Scientist: How does a nanobody grip a site that mixes charged helical side chains, which are costly to strip of water, with nonpolar groups and an exposed strand edge? The target is a putative pre-16S rRNA nuclease from Pseudomonadota.

Its sequence is: MATLLGFDYGSHKIGVAVGQTLTQSANPLTTLGNRRGKPDWERIGTLIEEWQPDALVVGHPFEMTDREANNAEPAKRFARQLHGRYHLPVHLIDERLTTRAAWLDLGAEAARDPTRVDAWAAKLILETWLRQ

The starting nanobody is: QVQLVESGGGLVQPGGSLRLSCAASGFTFSKEHMNWVRQPPGKGLEWVSDINKRGDDLTYVDSVEGRFTIIRDNDKKMVYLQMTSLKTEDTAVYYCAKQNPTHVFRDGDHEGQGTQVTVSS

Colleague: It has to suit both the chemistry and the shape. Every structure and binding outcome here is computed, and none is measured. Numbering runs sequentially along each chain, without an antibody scheme. Each step is compared with the parent sequence, the best design so far.

Scientist: N100L, in the binder's CDR3 loop: keep or toss?

Colleague: Toss; predicted binding is far worse. Binder Asn100 only grazes target Leu92, yet with leucine the nanobody has no reliable placement on the target. That light contact doesn't explain the loss, though asparagine may help shape the loop.

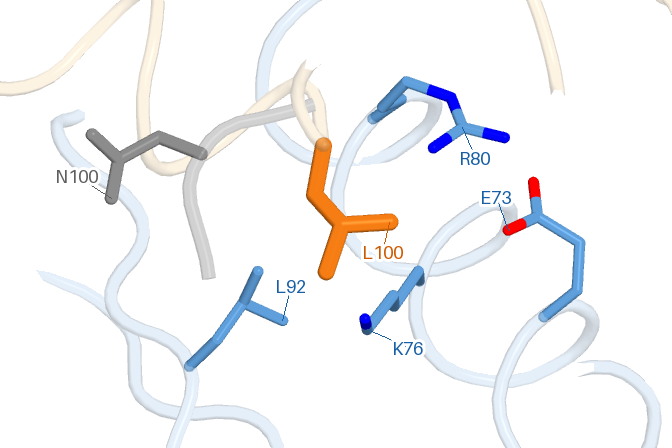
N100L overlaid on the parent's pose near target Glu73, Lys76, Arg80 and Leu92, with the old side chain gray, the new one orange and target residues blue. Throughout, dashed lines are the polar contacts of just the one model drawn; the text goes by what most predictions agree on, which may be fewer bonds.

Scientist: Could V104E weaken the interaction?

Colleague: Yes, it is predicted to weaken it greatly. Binder Val104, in CDR3, nestles against target Ala79, Arg80, His83 and Val90, and its backbone hydrogen-bonds to that of Val90. Glutamate yields no convincing complex, probably because burying a charge in this niche is costly, even beside an arginine.

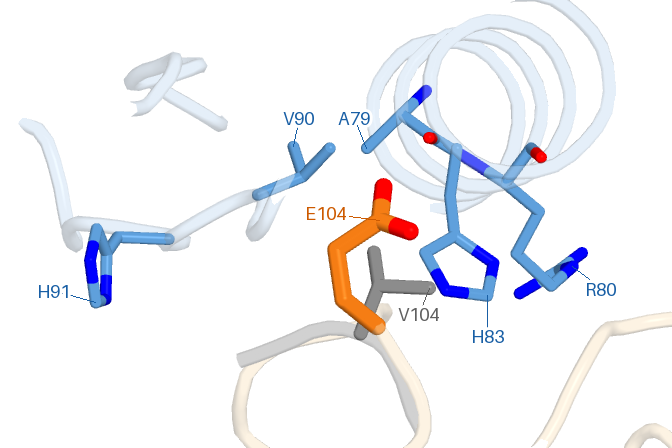
V104E overlaid on the parent's pose, with target Ala79, Arg80, His83, Val90 and His91.

Scientist: Can the R106L variant out-bind the parent sequence?

Colleague: No, it falls far short in the prediction. Binder Arg106, further along CDR3, hydrogen-bonds to target His91. Leucine's side chain cannot do that, and the binding mode becomes uncertain. Both the lost bond and the added nonpolar surface could contribute.

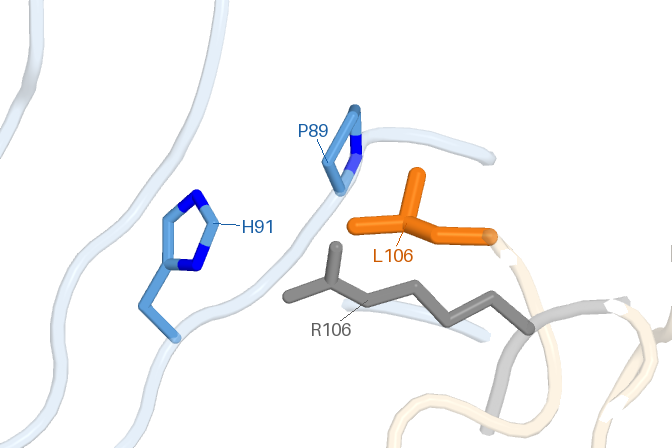
R106L overlaid on the parent's pose, with target Pro89 and His91.

Scientist: Give me a call on D57Y: keep, cut, or indifferent?

Colleague: Cut; modelled binding worsens sharply. Binder Asp57, in CDR2, holds target Arg77 through a salt bridge and a backbone hydrogen bond. With tyrosine, no dependable arrangement emerges. The substitution removes a charge and adds a large ring, and this step alone cannot separate those effects.

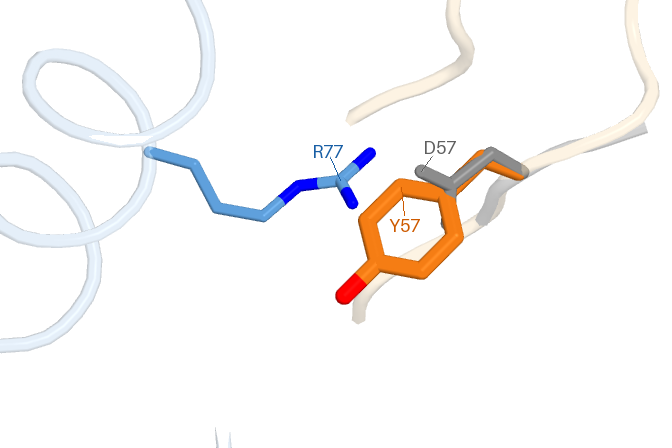
D57Y overlaid on the parent's pose, with target Arg77.

Scientist: How would binding shift if the binder took on T59V?

Colleague: It would be expected to weaken greatly. Binder Thr59, on the strand leaving CDR2, hydrogen-bonds to target Arg77 and rests against Arg77 and Gln81. Valine is nearly the same shape, yet the variant cannot be placed with confidence, which suggests that the hydroxyl matters in this parent.

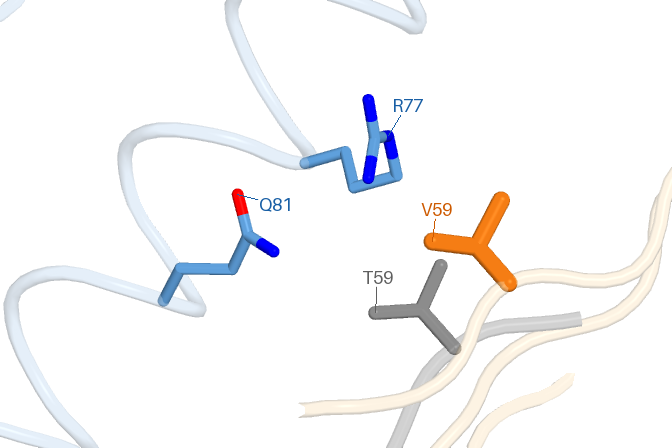
T59V beside target Arg77 and Gln81.

Scientist: H103F: keep or toss, binding-wise?

Colleague: Toss; computed binding is much worse. Binder His103, in CDR3, only brushes target Val90, His91 and Leu92, so its contacts don't explain why phenylalanine leaves no credible complex. The substitution might disturb its binder neighbours, Thr102 and Val104, which both pair with the target's backbone.

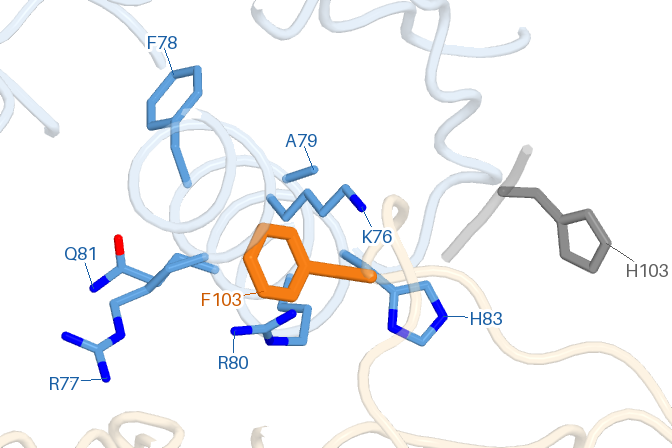
H103F overlaid on the parent's pose, with target residues including Lys76, Ala79, Arg80 and His83.

Scientist: Could N35F loosen the hold on the target?

Colleague: Yes, severely, according to the prediction. Binder Asn35, at the end of CDR1, hydrogen-bonds to target Arg80, and the variant finds no clear binding position. Binder Trp47, Asp50, Gln99 and Phe105 also surround that arginine, so a phenyl ring plausibly crowds the cluster while removing a polar partner.

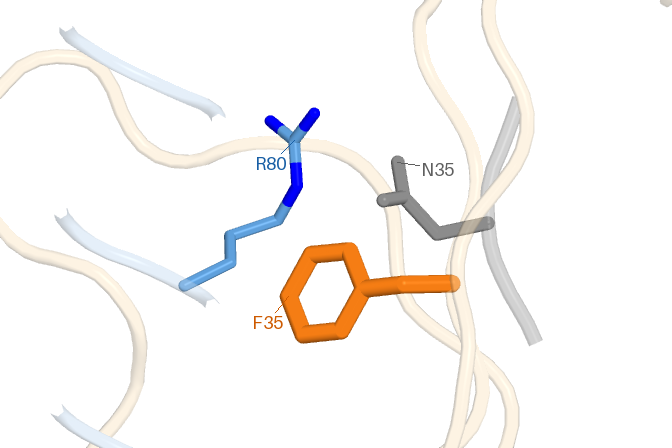
N35F beside target Arg80.

Scientist: Can L58T out-bind the parent sequence?

Colleague: Yes, it is predicted to, and it is carried forward. Binder position 58 makes only glancing contact with target Arg77 as either leucine or threonine, so the contacts don't account for the gain. Perhaps threonine suits the local strand or its exposure to water better.

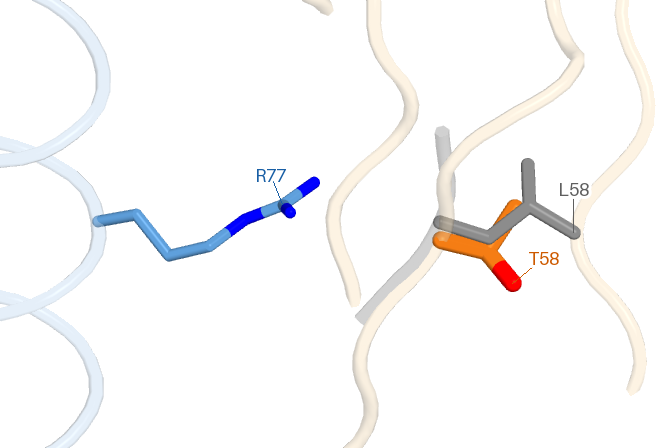
L58T beside target Arg77.

Scientist: What's your call on H33T: keep, cut, or indifferent?

Colleague: Keep; predicted binding improves. Binder His33, in CDR1, lies against target Glu73. Threonine preserves that packing and adds a hydrogen bond to the glutamate, a likely source of the gain, since hydroxyls are good donors to carboxylates. The parent sequence now carries L58T/H33T.

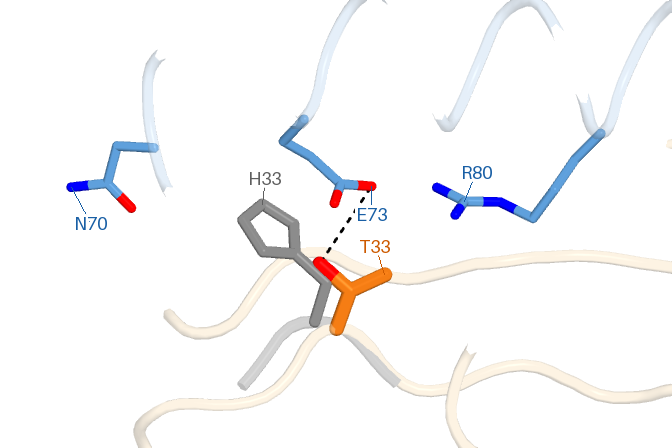
H33T with target Asn70, Glu73 and Arg80.

Scientist: How would binding shift with K53R?

Colleague: It is not expected to shift, so lysine stays. Binder Lys53, in CDR2, hydrogen-bonds to target Asn70, whereas arginine merely skims Asp66 and Asn70. That bond seems to contribute little.

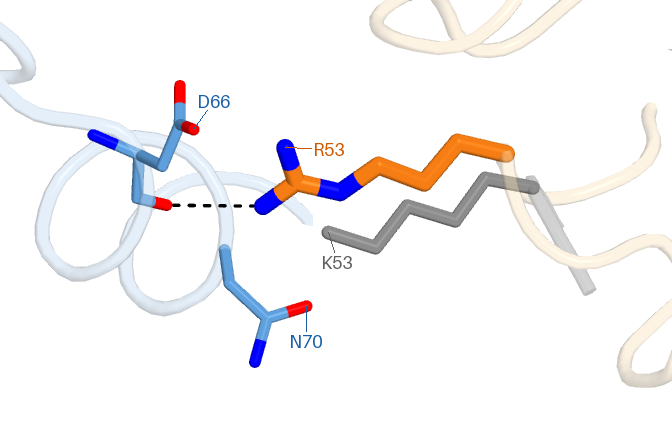
K53R with target Asp66 and Asn70.

Scientist: Keep or toss V104Y?

Colleague: Toss; modelled binding drops steeply. Binder Val104 fits between the target's helix and strand, while tyrosine gives no trustworthy fit. Its ring is probably too large for the niche and may disrupt the backbone pairing with target Val90.

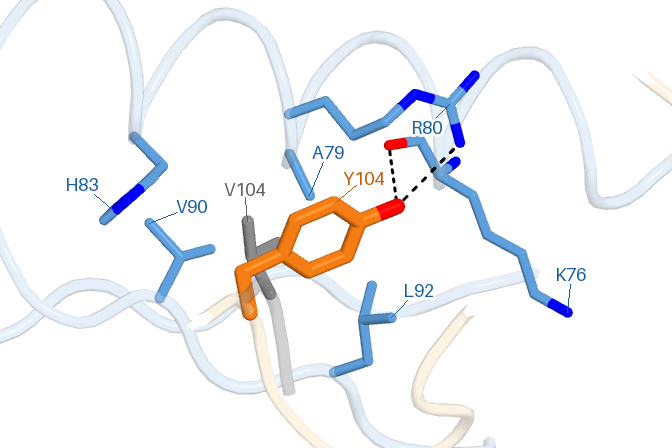
V104Y among target Lys76, Ala79, Arg80, His83, Val90 and Leu92.

Scientist: Could R54G weaken the interaction?

Colleague: Unlikely; predicted binding stays similar, and the parent sequence stands. Neither arginine nor glycine at this CDR2 position keeps a consistent contact with the target, which may be why losing a whole charged side chain is tolerated.

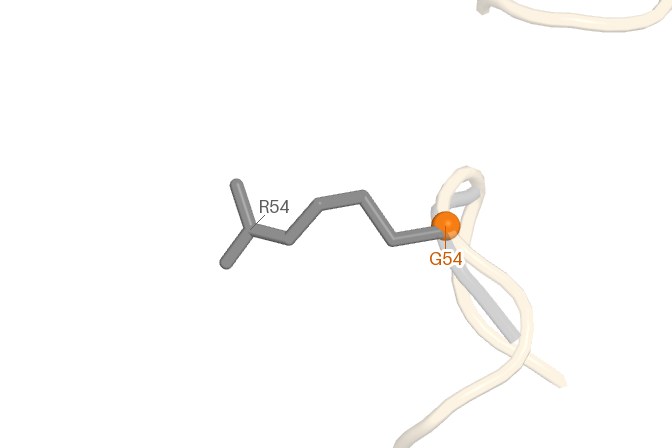
R54G, with no target residue close enough to be drawn.

Scientist: Can the D57S variant out-bind its parent?

Colleague: No, the prediction is a tie, so aspartate stays. Binder Ser57 retains the backbone hydrogen bond to target Arg77 and replaces the salt bridge with another hydrogen bond. The charge therefore looks dispensable, which points toward bulk as tyrosine's problem, although that variant had an earlier parent.

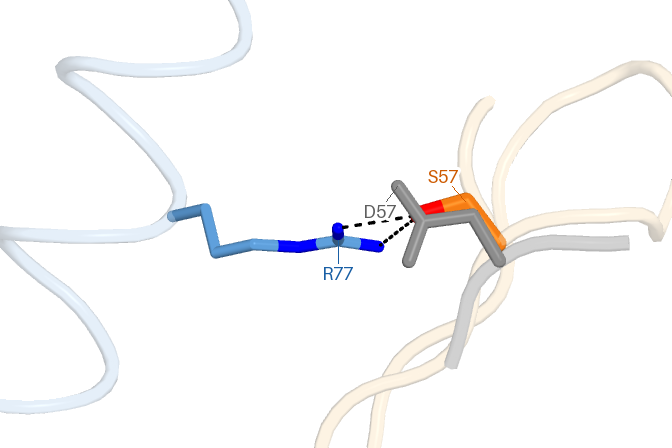
D57S beside target Arg77.

Scientist: Keep, cut, or indifferent on R106G?

Colleague: Cut; computed binding worsens. In this parent, binder Arg106 only lightly touches target His91, and glycine has no lasting target contact. Such a small change at the interface hardly explains the loss. Since leucine also does poorly, arginine may help through its charge or the loop's conformation.

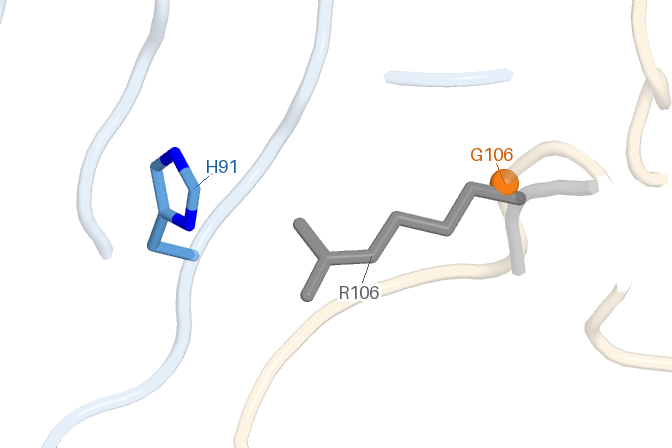
R106G beside target His91.

Scientist: What would V104W do to binding?

Colleague: It is predicted to weaken it drastically. Binder Val104 sits snugly against target Ala79, Arg80, His83 and Val90, but tryptophan leaves the complex unresolved. Together with glutamate and tyrosine, this suggests a niche suited to a compact nonpolar side chain.

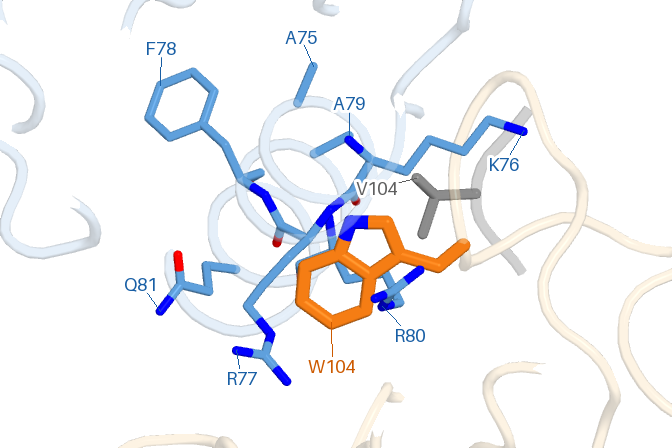
V104W overlaid on the parent's pose, with target residues Ala75 through Gln81.

Scientist: K53D: keep or toss?

Colleague: Either; predicted binding is about the same, and lysine remains. Aspartate gives up binder Lys53's hydrogen bond to target Asn70 and gains no stable contact. As both arginine and a charge reversal are tolerated, the position looks peripheral.

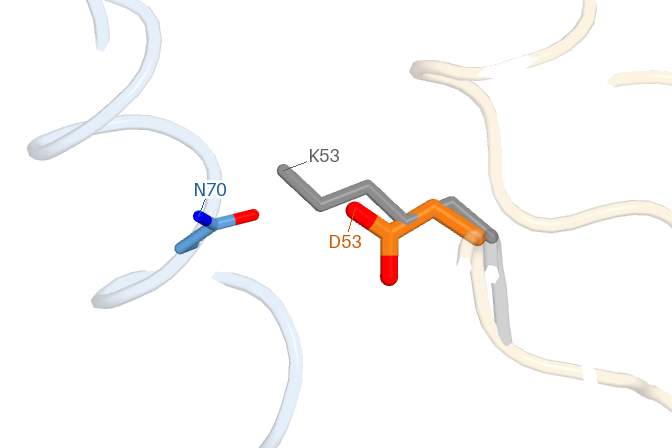
K53D beside target Asn70.

Scientist: Could T58Q weaken the interaction?

Colleague: Unlikely; it is expected to stay similar, so threonine is retained. Binder Gln58 grazes target Arg77 just as Thr58 does. Glutamine lacks threonine's branching, so the advantage over leucine may come from polarity more than shape.

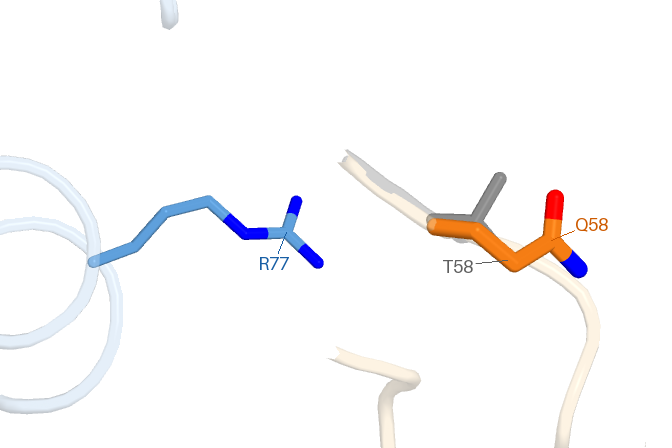
T58Q beside target Arg77.

Scientist: Which design ranks best overall?

Colleague: The L58T/H33T variant. Its predicted binding is far better than the starting design's, with moderate confidence in the modelled interface.

Its sequence is: QVQLVESGGGLVQPGGSLRLSCAASGFTFSKETMNWVRQPPGKGLEWVSDINKRGDDTTYVDSVEGRFTIIRDNDKKMVYLQMTSLKTEDTAVYYCAKQNPTHVFRDGDHEGQGTQVTVSS

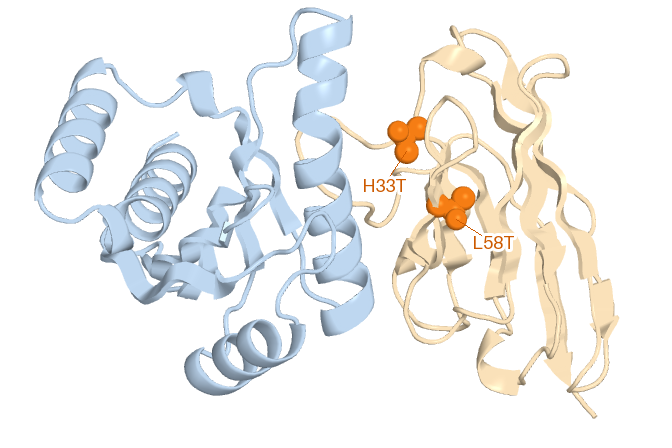
The whole final complex, with the target pale blue, the binder pale orange and the L58T/H33T side chains as orange spheres.

Scientist: So what does this target want from a binder?

Colleague: The predictions favor polar partners and close packing around target Arg77 and Arg80. Binder Asp50 forms salt bridges to both, while Asn35 and Gln99 hydrogen-bond to Arg80 and Trp47 and Phe105 lie against it. Along the target's strand, binder Thr102 and Val104 pair with the backbones of Leu92 and Val90. Binder Lys31 and Asp62 add salt bridges to target Asp66 and Arg85. Among these binder residues, only Asn35 and Val104 are probed by substitution, so the other roles rest on modelled contacts.

On the binder, the predictions prefer compact, nonpolar valine at 104, threonine at 33 facing target Glu73, a small polar residue at 57 and a polar one at 58. Threonine is favored over valine at 59, although its hydrogen bond is absent from the final model. Positions 53 and 54 appear permissive.

They disfavor a negative charge or large ring at 104, aromatic bulk at 35 and 57, and hydrophobic replacements for Asn100, His103 or Arg106, as well as glycine at 106. In this CDR3, even residues that scarcely meet the target appear worth preserving.